Nanobody design against a putative addiction module antidote protein from Slackia

The starting design is a nanobody whose binding loops, CDR1 to CDR3, lie against an acidic, partly helical target, a putative addiction module antidote protein from Slackia. Every structure and binding outcome here is computed, and none is measured. Residues are numbered sequentially along each chain, without an antibody numbering scheme.

Target sequence: MRTKFTSWDIQEYLKTEEDIADYLNAAIEENDPEFLQVALGDIARARGMMELSRQTGLSREHLYRALSKDGNPRIKTVEKILDALGVEMVFRKKSPKGKSADSVM

Starting nanobody: DVQLQESGGGLVQAGGSLRLSCAASGSILKFIATGWWRQAPGKEREFVARIASVTYISLADSVKGRFTISIDSAENTLALQMNRLKPEDTAVYYCFARSPRRYWGQGTQVTVSS

The binder's Arg50, Arg98 and Arg102 form salt bridges with target Glu30. Binder Ile32 rests on target Tyr23 and Ala26, while binder Ala33, Ala52 and Tyr56 surround target Phe35. Each trial changes binder residues in the current lead, initially this design.

What follows from Leu29 to Val in CDR1, Ser58 to Lys in CDR2 and Ser99 to Arg in CDR3? The set is predicted to strengthen binding and becomes the current lead. As the pose shifts, Lys58 gains a salt bridge to target Glu34, a plausible source of the benefit. Val29 only grazes target Phe5, where leucine packed, and position 99 still has no stable partner.

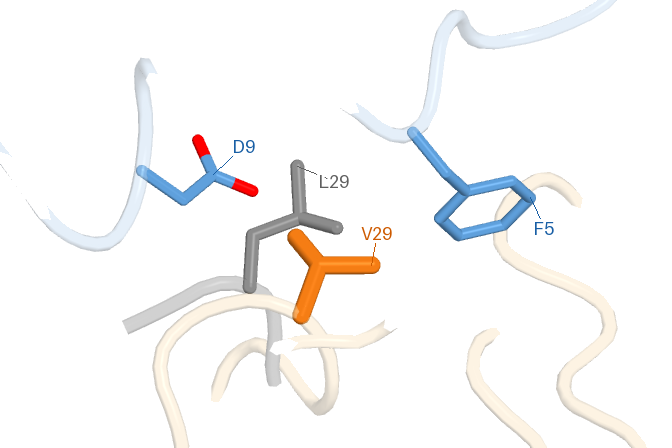
Leu29 to Val near target Phe5 and Asp9, with the old side chain gray, the new one orange and target residues blue. These views use one predicted model apiece and draw its polar contacts as dashes; the description keeps to bonds found in a majority of the models.

How do Arg50 to Lys in CDR2 and Arg101 to Ile in CDR3 fare? They underperform in silico and are dropped. Lysine keeps the salt bridges to target Glu30 and Asp32 but loses arginine's packing on Glu30 and Phe35 and its hydrogen bond to the Glu30 backbone. Position 101 had little contact to lose, so charge alone may be insufficient at 50.

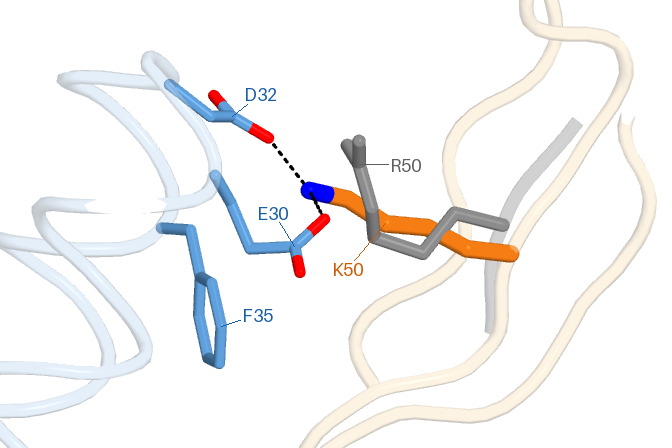
Arg50 to Lys beside target Glu30, Asp32 and Phe35.

What about Val29 to Pro in CDR1 with Tyr56 to His in CDR2? The calculation disfavors the pair, and the current lead stays. The shorter histidine retains tyrosine's hydrogen bond to target Asp32, but neither its packing there nor its bond to Glu34. Pro29 loses valine's faint contact with target Phe5.

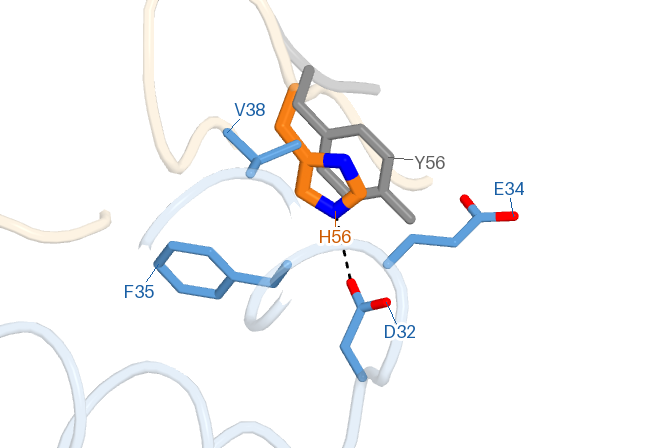
Tyr56 to His among target Asp32, Glu34, Phe35 and Val38.

What happens with Ala52 to Val and Tyr56 to Phe in CDR2, plus Phe96 to Ser in CDR3? They are predicted to weaken binding and are discarded. Lacking a hydroxyl, Phe56 cannot hydrogen-bond to target Asp32 or Glu34, and in the shifted pose it also leaves Val38. Val52 still meets target Phe35, while Ser96 gives up a marginal contact with Glu30.

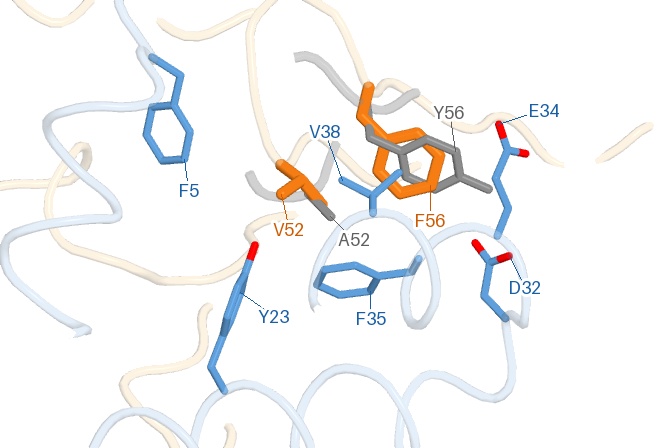
Tyr56 to Phe and Ala52 to Val near target Asp32, Glu34, Phe35 and Val38.

How does the binder respond to Thr55 to Tyr in CDR2 and Pro100 to Gly in CDR3? The result is computed to be unfavorable, so neither is kept. Tyr55 finds a new contact with target Arg45, but Gly100 scarcely reaches Asp22, against which proline packed. Glycine may also loosen the loop.

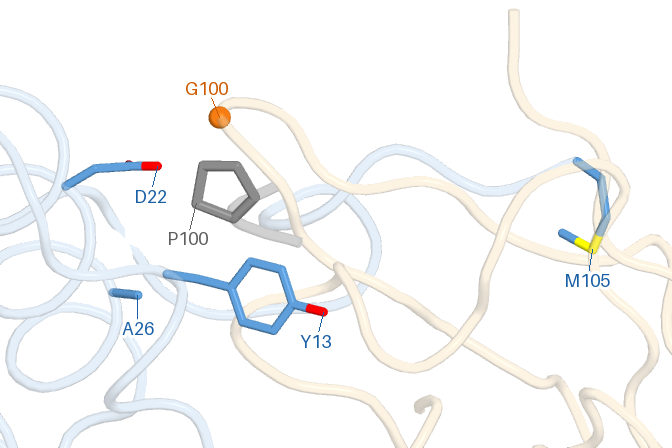
Pro100 to Gly near target Asp22 and Ala26.

And Ser53 to Thr in CDR2 with Pro100 to Asp in CDR3? This variant underperforms in silico and is set aside. The pose moves, Thr53 lacks serine's hydrogen bond to target Asp42, and Asp100 loses proline's contact with Asp22, perhaps through charge repulsion. Binder Arg98 also loses its bridge to target Glu30.

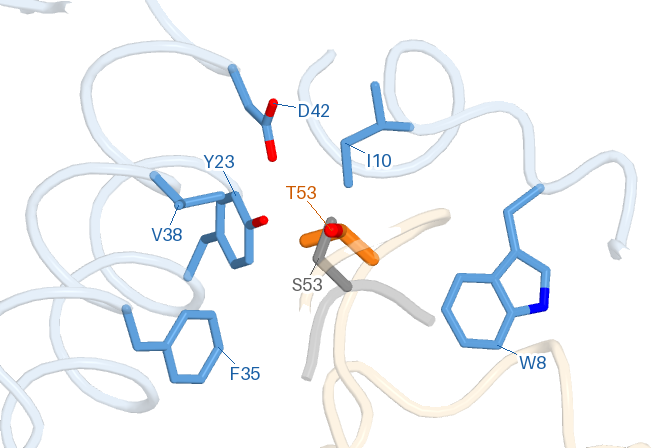
Ser53 to Thr near target Trp8, Tyr23 and Asp42.

What comes of Ile32 to Phe in CDR1 with Arg50 to Leu and Ala52 to Phe in CDR2? The combination is disfavored by the calculation and goes no further. Both rings add packing in a shifted pose, Phe32 on target Asp22 and Phe52 on Tyr23, Ala27, Val38 and Ala39. Leu50, however, cannot bridge to target Glu30 or Asp32, which may outweigh those gains.

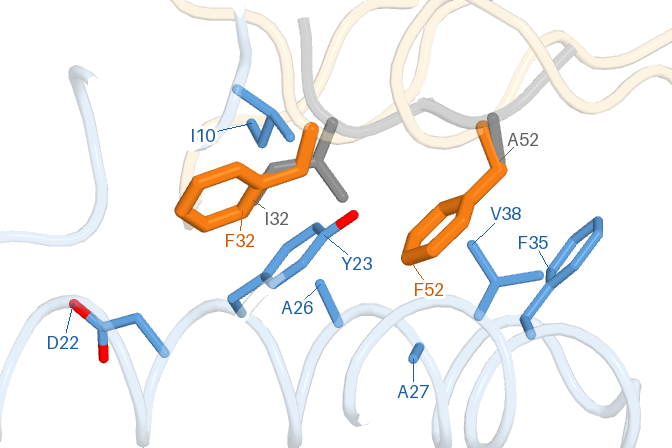
Ile32 to Phe and Ala52 to Phe near target Asp22, Tyr23, Phe35 and Val38.

What is the effect of Val29 to Ala in CDR1 and Arg102 to Asn in CDR3? They are predicted to weaken binding sharply and are rejected. The variant has no reliable placement on the target. Val29 had only brushed target Phe5, so removing arginine's salt bridges to target Glu30 and Asp102 seems the likelier cause.

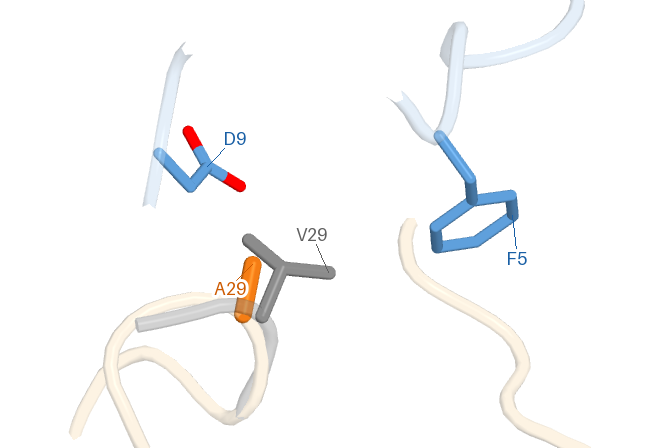
Val29 to Ala near target Phe5 and Asp9, with the variant laid onto the earlier pose.

How does Tyr56 to His in CDR2 do alongside Arg98 to Val in CDR3? The pair underperforms in silico, leaving the current lead in place. Val98 packs on target Tyr23 and Ala26 but cannot replace arginine's bridges to Glu29 and Glu30. With the binder repositioned, His56 touches target Val38 and Lys69 and makes none of tyrosine's hydrogen bonds.

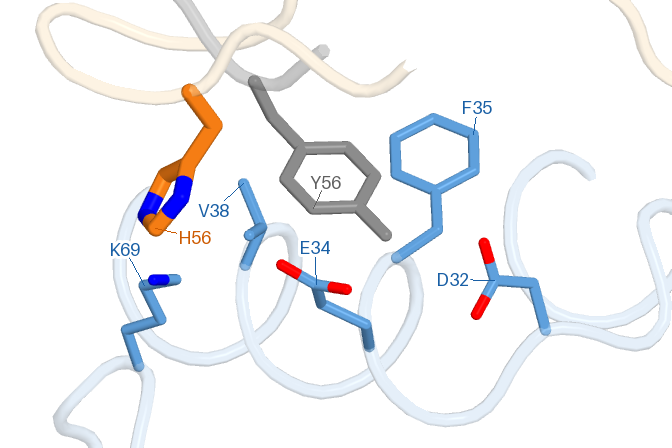
Tyr56 to His near target Asp32, Glu34, Val38 and Lys69.

What does Ile32 to Phe in CDR1 do when paired with Val54 to Gly in CDR2? The calculation favors this design, which becomes the current lead. Phe32 keeps isoleucine's contacts with target Tyr23 and Ala26 and adds Ile10 and Asp22. Where valine had no stable contact, Gly54 forms a backbone hydrogen bond with target Trp8, perhaps because glycine allows a closer approach. Binder Val29 and Ile51 also reach Trp8 in the adjusted pose. Either change could account for the gain.

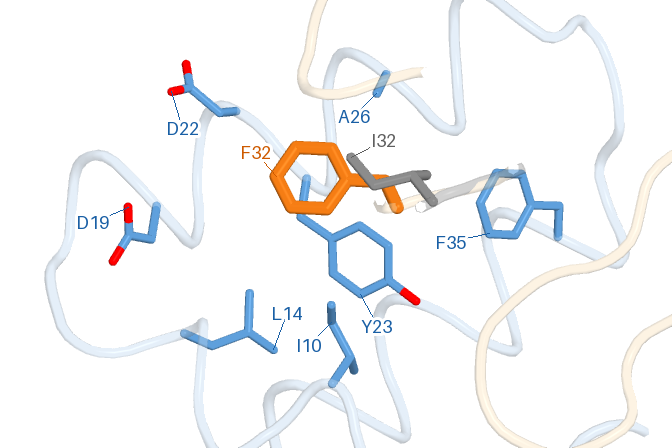
Ile32 to Phe beside target Ile10, Asp22, Tyr23 and Ala26.

What about Phe32 to Leu in CDR1 and Ser53 to Gly in CDR2? Predicted binding is about the same, and the current lead is retained. Leu32 loses target Ile10 but still covers Asp22, Tyr23 and Ala26. Gly53 gives up packing on target Ile10 and the hydrogen bond to Asp42, suggesting that this bond is dispensable.

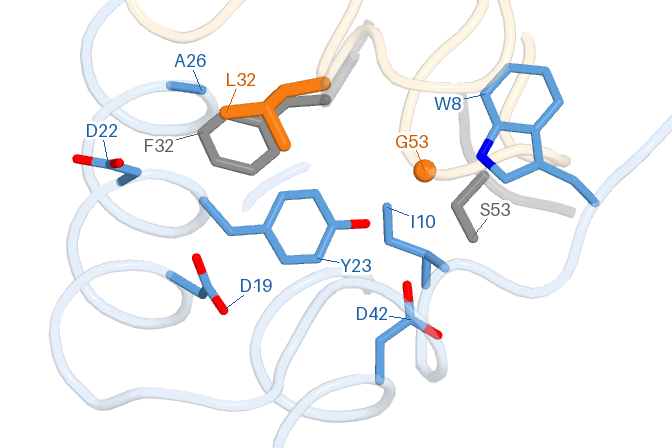
Phe32 to Leu and Ser53 to Gly near target Ile10, Tyr23 and Asp42.

What follows from Ile51 to Pro and Tyr56 to Pro, both in CDR2? They are computed to be strongly unfavorable and are dropped. The binder docks differently, losing isoleucine's packing on target Phe5 and Trp8 and tyrosine's hold around Asp32 and Phe35. Prolines lack a backbone hydrogen-bond donor and may distort the strands flanking this loop.

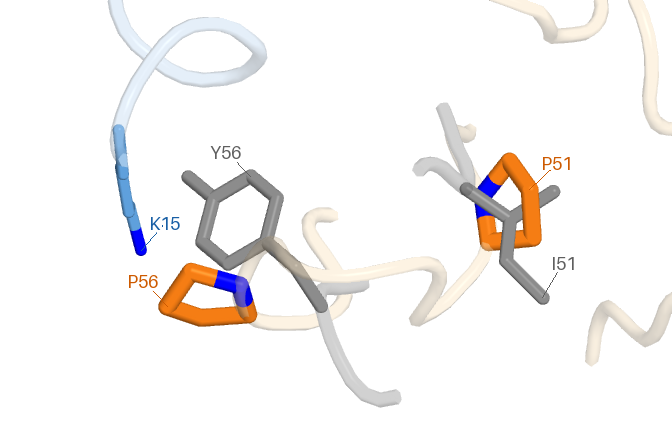
Tyr56 to Pro and Ile51 to Pro near target Lys15, with the old binder laid onto the new pose.

How do Ala52 to His in CDR2 and Arg102 to Lys in CDR3 compare? They underperform by a wide margin in silico and are discarded. Although still positive, Lys102 misses the salt bridge to target Glu30. His52 packs on target Phe35 as alanine did, but binder Arg50 loses that contact, possibly through crowding.

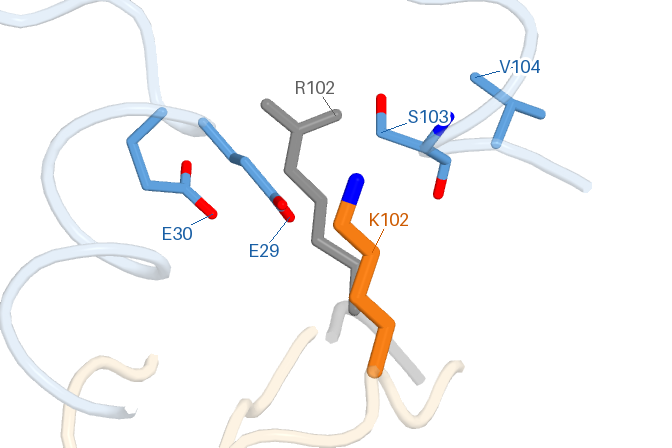
Arg102 to Lys near target Glu29, Glu30 and Ser103.

What happens with Lys30 to Pro and Phe32 to Leu, both in CDR1? The calculation finds little difference, so the current lead stands. Pro30 touches target Tyr13 as lysine did, while Leu32 keeps only Tyr23 and Ala26. The binder shifts, trading Val29's contacts with target Trp8 for Phe31 and framework contacts with target Phe5, which may compensate.

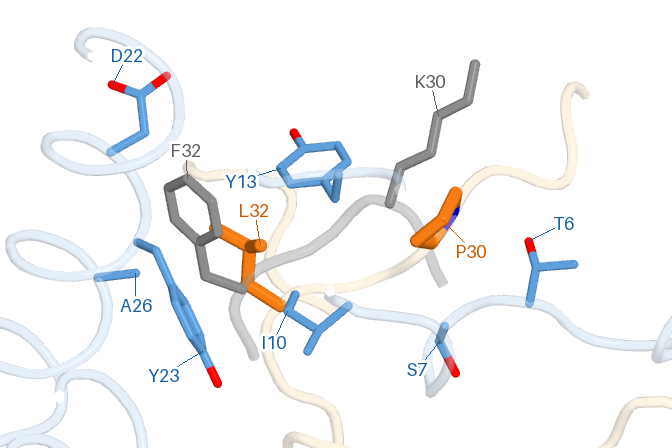
Phe32 to Leu and Lys30 to Pro near target Tyr13, Tyr23 and Ala26.

And Arg50 to Ile with Ser53 to Asn, both in CDR2? These are predicted to weaken binding greatly and are not kept. Ile50 preserves packing on target Glu30 and Phe35 but forfeits the bridges to Glu30 and Asp32. Asn53 loses the bond to target Asp42, and the displaced binder sheds packing on Trp8. Since glycine is tolerated at 53, asparagine's size may matter more than the missing bond.

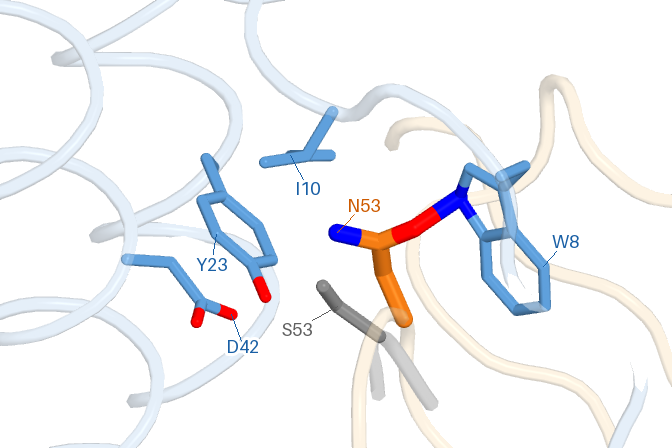
Ser53 to Asn near target Trp8, Ile10 and Asp42.

What comes of Phe32 to Thr in CDR1 and Arg98 to Phe in CDR3? The calculation disfavors them, and the current lead holds. In a shifted pose, the smaller Thr32 loses target Asp22 and Ala26. Phe98 adds packing on target Tyr23 and Phe35, apparently too little to offset that and the lost bridges to Glu29 and Glu30.

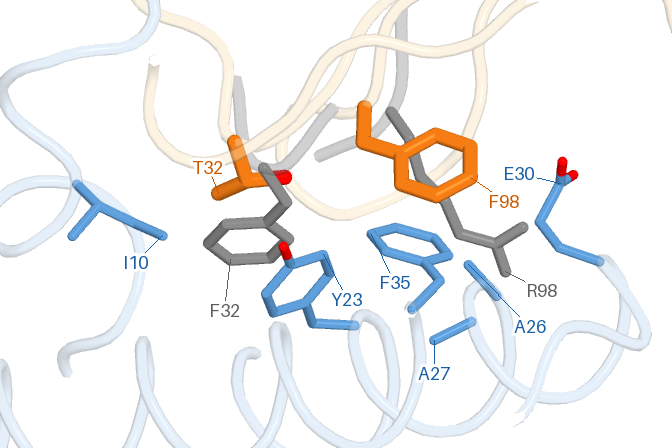
Phe32 to Thr and Arg98 to Phe near target Tyr23, Ala26 and Glu30, with the old binder laid onto the new pose.

What is the effect of Phe31 to Met in CDR1 and Arg99 to Phe in CDR3? The pair outperforms in silico and becomes the current lead. Phe31 only skimmed target Trp8 and Ile10, whereas flexible Met31 packs on Phe5 and Trp8 and hydrogen-bonds to Trp8 through its backbone. As the pose adjusts, binder Val29 releases target Trp8, and binder Leu4, Cys22 and Ala24 meet target Phe5. Position 99 still makes no lasting contact, so the contacts cannot explain any part it plays.

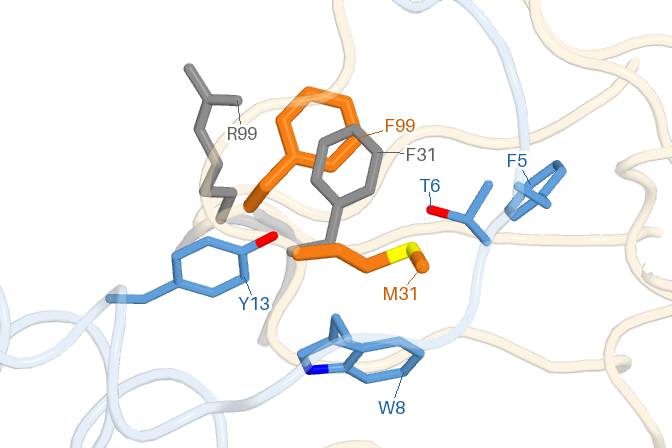
Phe31 to Met and Arg99 to Phe, with target Phe5 and Trp8.

How do Gly26 to Met and Ser27 to Thr in CDR1 fare with Arg102 to Asp in CDR3? They are computed to be highly unfavorable and are rejected. No dependable pose emerges. The CDR1 positions had only grazed target Thr3 and Met1, so suspicion falls on Asp102, which puts a negative charge where arginine paired with target Glu30.

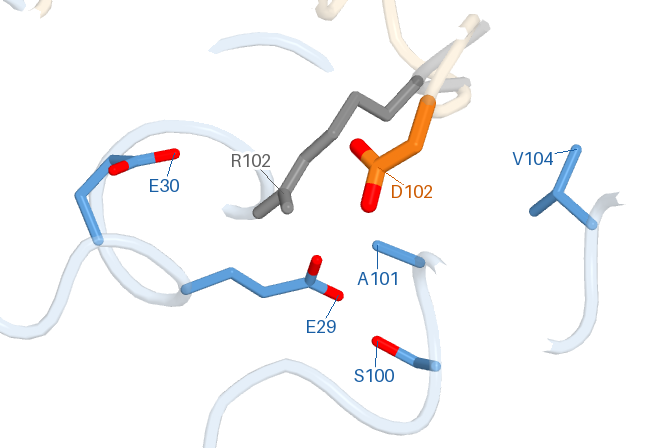
Arg102 to Asp near target Glu29 and Glu30.

What about Met31 to Phe and Phe32 to Glu in CDR1, with Ala52 to Phe in CDR2? The calculation strongly disfavors the set, so the current lead stays. The complex cannot be modelled with confidence. Methionine's fit against target Phe5 and Trp8 is undone, glutamate replaces a ring that packed on Ile10, Asp22 and Tyr23, and Phe52 adds bulk beside target Phe35. Any of these could contribute.

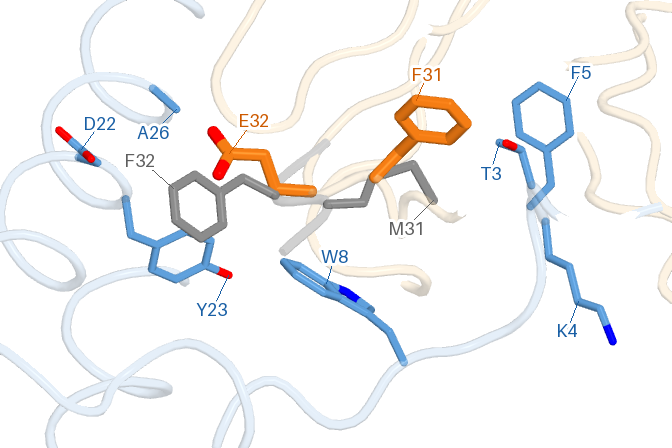
Phe32 to Glu and Met31 to Phe near target Phe5, Trp8, Asp22 and Tyr23.

The best design overall carries Leu29 to Val, Phe31 to Met, Ile32 to Phe, Val54 to Gly, Ser58 to Lys and Ser99 to Phe. It far outperforms the start in silico, though its predicted interface is only moderately confident.

Final nanobody: DVQLQESGGGLVQAGGSLRLSCAASGSIVKMFATGWWRQAPGKEREFVARIASGTYIKLADSVKGRFTISIDSAENTLALQMNRLKPEDTAVYYCFARFPRRYWGQGTQVTVSS

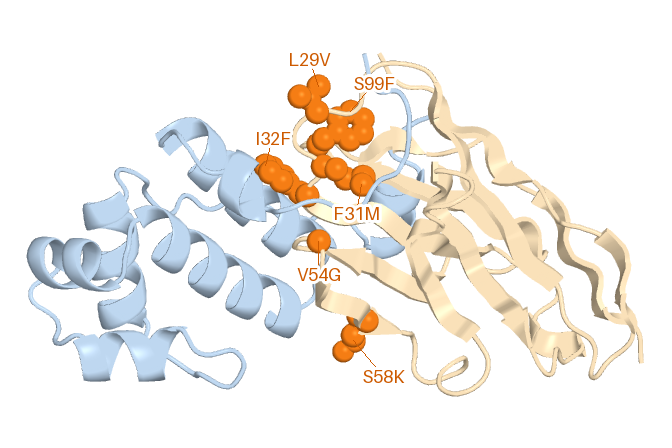
The whole final complex, with the target pale blue, the binder pale orange and side chains that differ from the start as orange spheres.

Because changes always come in groups, lessons about single positions are inferences. Against the target's acidic patch of Glu29, Glu30, Asp32 and Glu34, the predictions favor arginine at binder positions 50, 98 and 102, lysine at 58, and tyrosine at 56, where a ring packs and a hydroxyl hydrogen-bonds. Against target Phe5, Trp8, Ile10 and Tyr23, they favor hydrophobic side chains: methionine at 31, phenylalanine or leucine at 32, and isoleucine at 51. Small residues suit binder positions 52 to 54, and proline suits 100, against target Asp22. The predictions disfavor designs that replace the key arginines, even with lysine, remove Tyr56, enlarge Ala52, put prolines in CDR2 or bring acidic side chains to this already acidic surface.